Scientist: This site mixes exposed strands and aromatic side chains with scattered charges. How does a small binder cover the greasy parts while satisfying the polar ones? The target is a DUF5043 domain-containing protein from Bacteroides.

Its sequence is: MKKGTNTPFYIKAEDYDIDPFTVKDAHYAYIDSIYKVIINDAFGSYKGKMKGYELFIIISINSETGKISELYFDFPNQTPYTTVPVSVYREIETKLVGLKYTLTPLAKTLNYVYQWWAIEPK

The starting minibinder is: GLLRLLVTVRVRVRDPDGKTHIEPMHFVFDVEDDSPETLRELALIAIDEIRKIPGVTPLPPITIAREKN

Predicted complex (target, then binder):
Amino acid sequence: MKKGTNTPFYIKAEDYDIDPFTVKDAHYAYIDSIYKVIINDAFGSYKGKMKGYELFIIISINSETGKISELYFDFPNQTPYTTVPVSVYREIETKLVGLKYTLTPLAKTLNYVYQWWAIEPK
Amino acid sequence: GLLRLLVTVRVRVRDPDGKTHIEPMHFVFDVEDDSPETLRELALIAIDEIRKIPGVTPLPPITIAREKN
């Protein structure tokens, strides 16, 4: 196995605060609403075919600027997402890359931040 | 060398009286690379561990960060 230790450890919360967005629930609700609007608009009529299937979006956040620098899409096995034109995904990427989010001061202790979002287009 | 990655998942915890609160759970992994596939696997491992805990519900997003040297 090429991976290191896969056994999770608890770390006391006071020792690490590594989530640059975790300050308030309202902040996460705001981000979620932006993603849903962009994704739902891009999927358009394809939304009906996606019922019961989540799109995984992995975003890379620059820990100094708070800007989304990269975005990746991931599909579960046996997924209808492979039947959707590439242009839908390109539109989502174009609208999301470069968005800037407010970071906590603790982001300065990090090399980078990835966030994994699961969103069903509806 | 190994990379140390910190995975944070916000969870909703329901106590016996039905009240809920949100708190972070942190996991530490030492891995050989931080490819997207590796990060996905760590996220799934963290979620699987949380799902073993009665009364605890994981909330999106899953945050993965690499500590500075």

Colleague: In the starting model, the binder's fourth strand pairs with the target's backbone from Asn111 to Trp116, its helix rests against that strand's aromatic rings, and its second strand meets the target's N-terminal stretch. All structures and changes in binding here come from computation, not measurement.

Scientist: The first trial gives the binder proline in place of Val28, which touches the target's Phe9, and glutamate in place of Arg66, which pairs with the backbone of target Asn111 and Tyr112. What happens?

Colleague: The calculation favors the pair, making it the running best. Pro28 meets the target's Ile11, while Glu66 keeps the strand pairing and adds a hydrogen bond to Tyr112. That bond may help, as may proline's rigidity, but their effects are not separated.

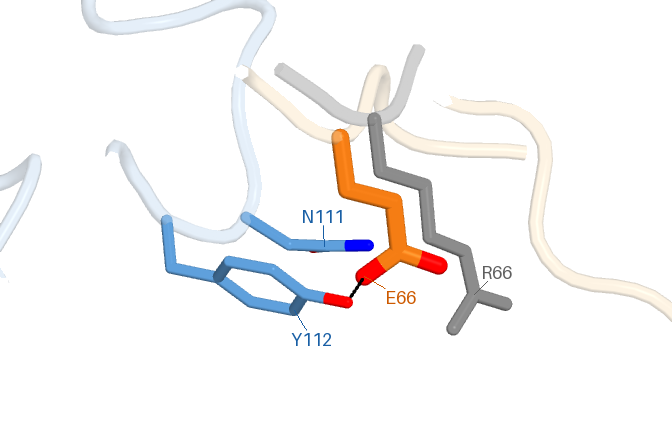
Glutamate in place of Arg66 near Asn111 and Tyr112, with the old side chain gray, the new orange and target residues blue. Each close-up shows one of several predicted models, with close polar atoms joined by dashes; some don't hold up in repeat predictions, and the text doesn't count them.

Scientist: Next come arginine in place of His26 and phenylalanine in place of Glu67. Both old residues touch the target's Ile18 and hydrogen-bond to its Tyr16.

Colleague: This design is predicted to bind more tightly, and both mutations carry forward. Arg26 forms a salt bridge with target Asp19, and Phe67 lies against target Ile18 and Leu110. Each plausibly suits its surroundings: a cation beside an acidic loop, a ring on a hydrophobic patch.

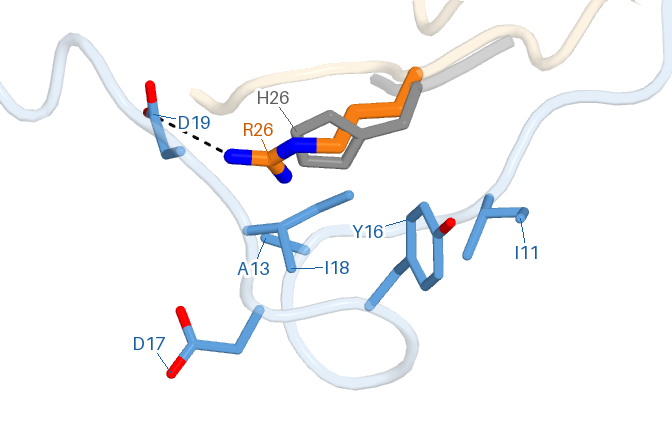
Arginine in place of His26, with target Ile11, Tyr16, Ile18 and Asp19.

Scientist: What about tyrosine in place of Asp30 and arginine in place of Glu41? Neither has a steady target partner in the running best.

Colleague: The prediction is essentially unchanged, so the running best stays. The new side chains find no lasting partners either, which probably explains the indifference.

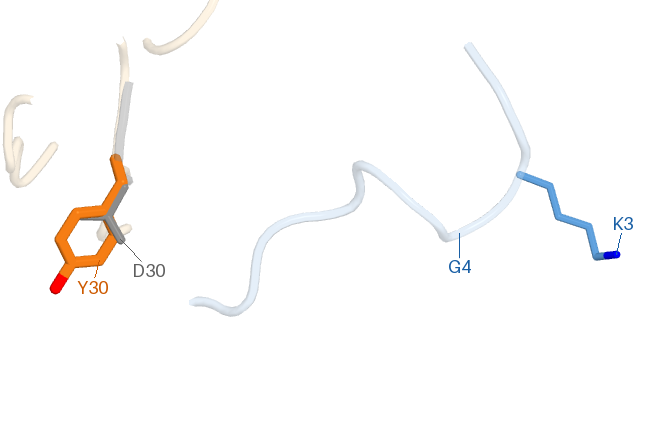
Tyrosine in place of Asp30, near target Lys3 and Gly4.

Scientist: Take valine in place of Phe29, which touches target Pro8, with asparagine in place of Leu39, which touches target Ile58 and Tyr114.

Colleague: These are strongly disfavored by the calculation and dropped. Val29 only grazes the target's Asn6, and Asn39 keeps Tyr114 but loses Ile58. A smaller side chain at one position and a polar amide at the other both likely weaken hydrophobic packing.

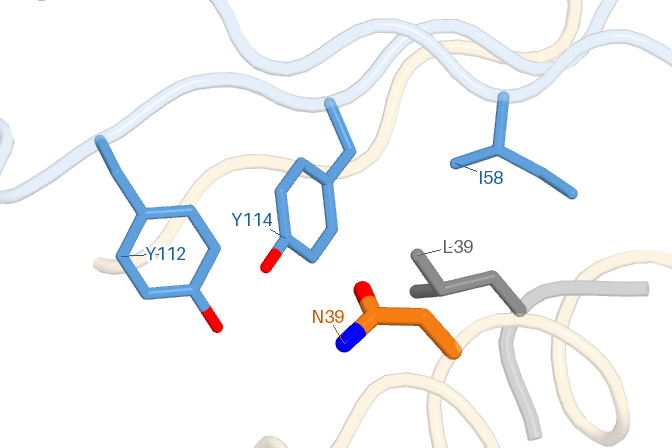
Asparagine in place of Leu39, with target Ile58, Tyr112 and Tyr114.

Scientist: And tyrosine in place of Phe27, which rests against the target's Phe9 and Tyr10?

Colleague: Predicted binding is about the same, and the mutation is not kept. Tyr27 holds no steady contact, while binder Pro28 picks up target Tyr16. The lost contacts seem dispensable or compensated.

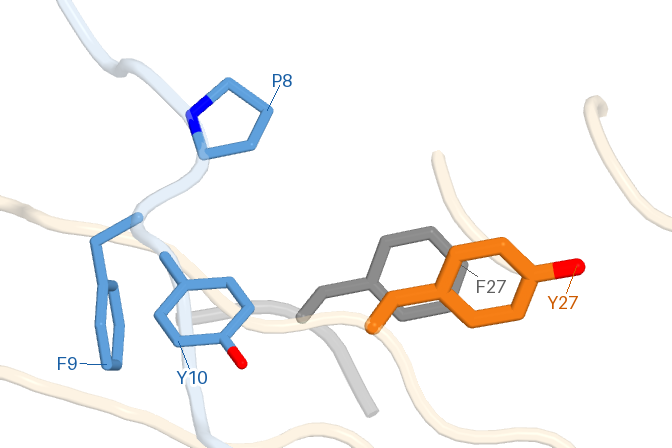
Tyrosine in place of Phe27, beside target Pro8, Phe9 and Tyr10.

Scientist: The next trial has alanine in place of Ile64, whose backbone pairs with the target's Tyr114.

Colleague: It is predicted to bind far more weakly and is discarded. The binder no longer settles into a reliable position. Alanine can make the same backbone bonds, so I infer that isoleucine's bulk or strand preference supports the pairing.

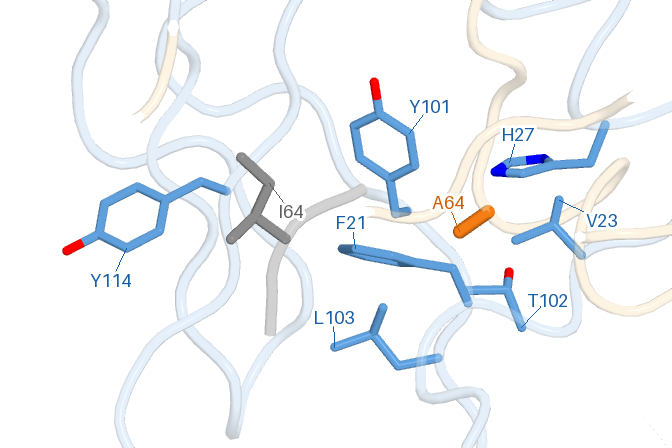
Alanine in place of Ile64, laid onto the earlier pose, with target Phe21, Leu103 and Tyr114.

Scientist: Suppose we restore valine in place of Pro28 and arginine in place of Glu66. Currently the proline brushes target Phe9, and the glutamate contacts target Asn111 and Tyr112.

Colleague: The calculation strongly disfavors the reversal, so proline and glutamate stay. Val28 touches Phe9 and Ile11; Arg66 keeps the backbone pairing but loses glutamate's additional hydrogen bond to Asn111. This supports the earlier pair without showing which member matters.

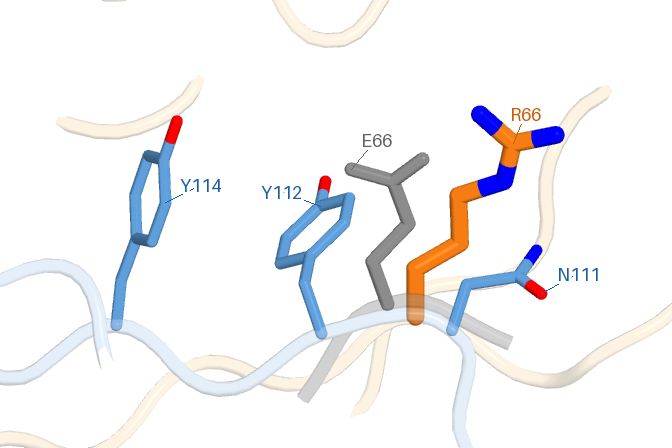
Arginine in place of Glu66, with target Asn111, Tyr112 and Tyr114.

Scientist: How does leucine fare in place of Pro61, a loop residue against the target's Gln115 and Trp117?

Colleague: Much weaker binding is predicted, and proline stays. Leucine touches the same residues, so the contacts don't explain the loss. Perhaps proline's ring shapes the loop leading into the paired strand.

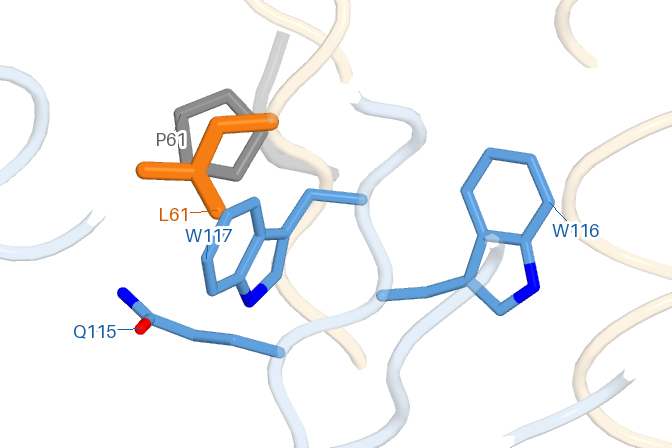
Leucine in place of Pro61, beside target Gln115, Trp116 and Trp117.

Scientist: Now valine in place of Arg26 and tyrosine in place of Arg40. These arginines form salt bridges with target Asp19 and Asp74, respectively, and Arg40 also touches target Phe56.

Colleague: The pair is heavily disfavored by the calculation and rejected. Val26 touches the target's Ile11 and Ile18, and Tyr40 its Trp116, but both salt bridges vanish, along with a backbone bond to Ile11. Hydrophobic contact apparently cannot replace them, though either mutation could dominate.

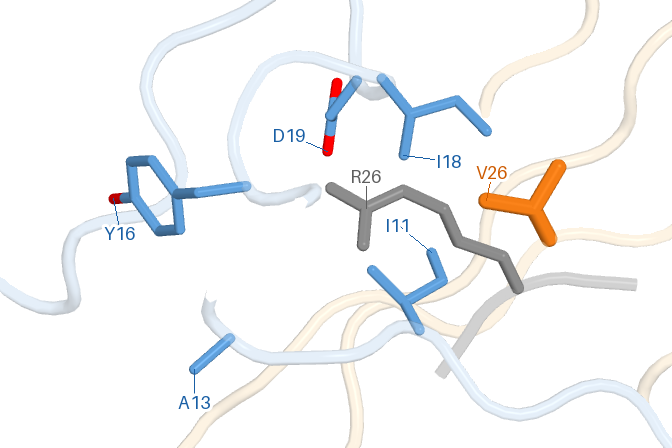
Valine in place of Arg26, with target Ile11, Tyr16, Ile18 and Asp19.

Scientist: What of leucine in place of Pro60, a loop residue with no lasting target contact?

Colleague: That mutation is favored by the calculation and joins the running best. Leu60 reaches the target's Trp116 and Ala118. Covering this hydrophobic surface probably outweighs losses elsewhere, including the salt bridge from binder Arg10 to target Asp25.

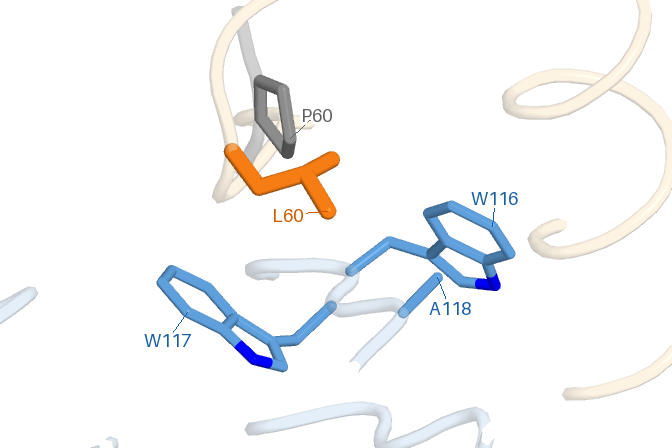
Leucine in place of Pro60, beside target Trp116, Trp117 and Ala118.

Scientist: Consider glycine in place of Asp34 and glutamate in place of Ile64. Both old residues touch and hydrogen-bond to target Tyr114, the isoleucine through its backbone.

Colleague: This variant is predicted to bind much more weakly and is set aside. The binder shifts, and neither new residue holds a target contact. Charge at position 64 may disrupt the strand pairing, though losing the aspartate could contribute.

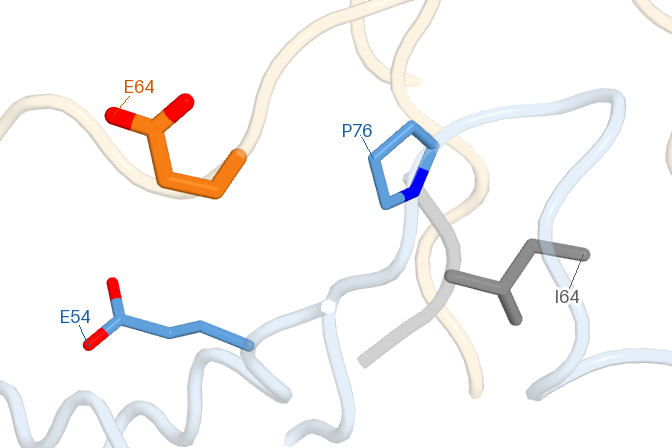
Glutamate in place of Ile64, with the old binder laid onto the new pose, near target Glu54 and Pro76.

Scientist: Then tyrosine in place of Asp33, which has no steady partner, and aspartate in place of Leu42, which just brushes target Lys3?

Colleague: The calculation is indifferent, and the running best stands. Neither replacement engages the target steadily, suggesting these positions are peripheral.

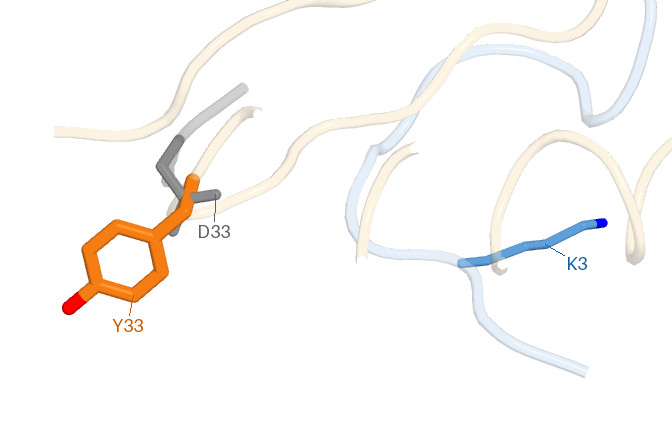
Tyrosine in place of Asp33, near target Lys3.

Scientist: What about proline in place of Ile64, which lies against target Tyr114 and pairs with its backbone?

Colleague: The calculation disfavors it sharply, so isoleucine remains. No dependable binding arrangement emerges. Proline lacks the amide hydrogen used in strand pairing, and like alanine and glutamate it probably supports this strand less well than isoleucine.

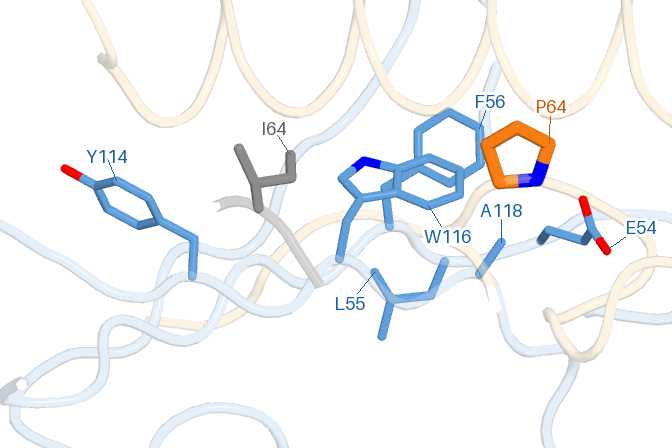
Proline in place of Ile64, laid onto the earlier pose, with target Phe56, Tyr114 and Trp116.

Scientist: And glutamine in place of Glu41, which now touches the target's Met1?

Colleague: Predicted binding holds level, and the mutation is left behind. Gln41 loses that contact, so touching the target's very tip seems to matter little.

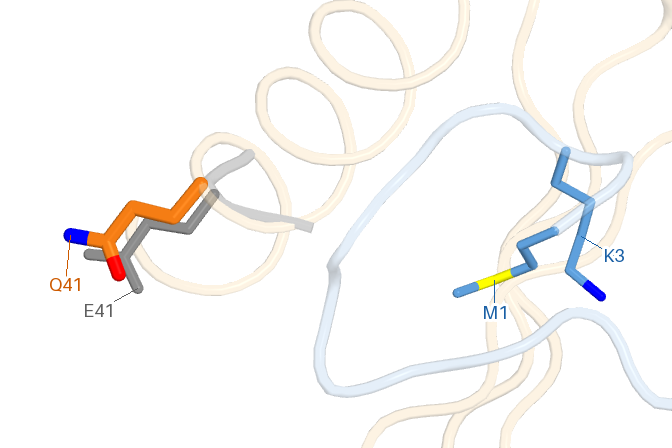
Glutamine in place of Glu41, near target Met1 and Lys3.

Scientist: Another trial puts threonine in place of Pro28, now against target Tyr16, and tyrosine in place of Thr38, which lacks a steady partner.

Colleague: It is predicted to bind more weakly and is not adopted. Thr28 only skims the target's Phe9 and Tyr16, and Tyr38 finds no partner. Losing proline's contact or rigidity could be responsible, but the tyrosine cannot be excluded.

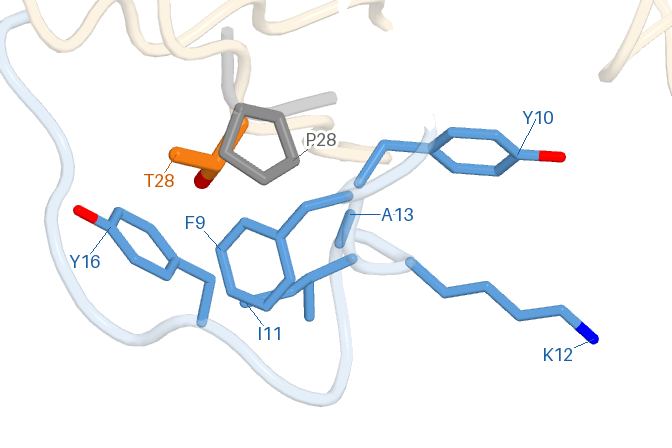
Threonine in place of Pro28, with target Phe9, Ile11 and Tyr16.

Scientist: How about leucine in place of Pro36, which touches target Ile58 and Tyr72, with glycine in place of Ala43, which touches target Trp116?

Colleague: The calculation disfavors them, leaving the running best intact. Leu36 keeps both partners, but Gly43 scarcely reaches Trp116. Glycine removes a methyl group and tends to loosen helices, a plausible cause, although the leucine may share the cost.

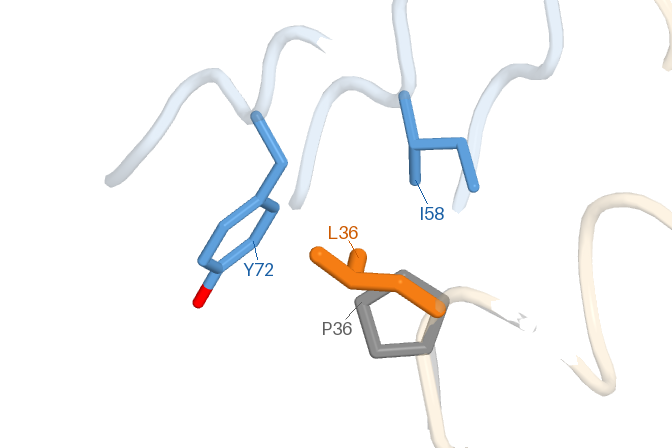
Leucine in place of Pro36, beside target Ile58 and Tyr72.

Scientist: Which design is best overall?

Colleague: The one carrying Arg26, Pro28, Leu60, Glu66 and Phe67. It is predicted to bind far more tightly than the start, with a confidently modelled interface.

Its sequence is: GLLRLLVTVRVRVRDPDGKTHIEPMRFPFDVEDDSPETLRELALIAIDEIRKIPGVTPLLPITIAEFKN

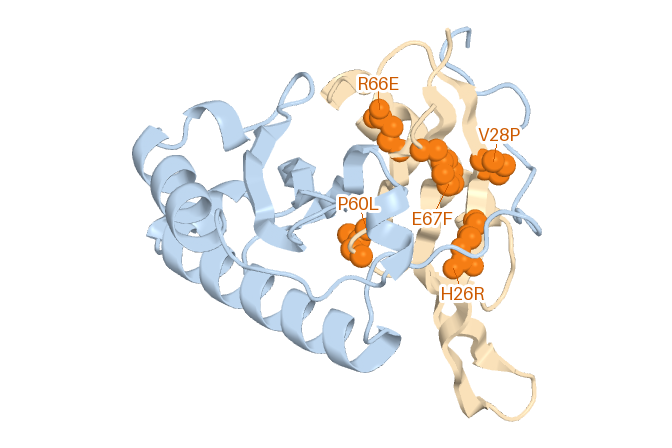
The final complex, with the target pale blue, the binder pale orange and side chains differing from the start as orange spheres.

Scientist: So what does this target want from a binder?

Colleague: The predictions favor a strand paired through binder Ile62, Ile64 and Glu66, with a branched hydrophobic residue at 64 and proline at 61. They favor leucine at 60 over the target's Trp116 and Ala118.

From mutations made in pairs, and so less certainly, they favor hydrophobic binder side chains at 29, 39, 43 and 67, proline at 28, and glutamate at 66 beside target Asn111. Arginines at 26 and 40 appear to suit the target's Asp17-to-Asp19 loop and Asp74.

Binder positions 30, 33, 41 and 42 seem tolerant. The predictions argue against shrinking, charging or kinking position 64, replacing Pro61 with leucine, putting polar residues against the hydrophobic patches, or trading both arginines' salt bridges for greasy contacts.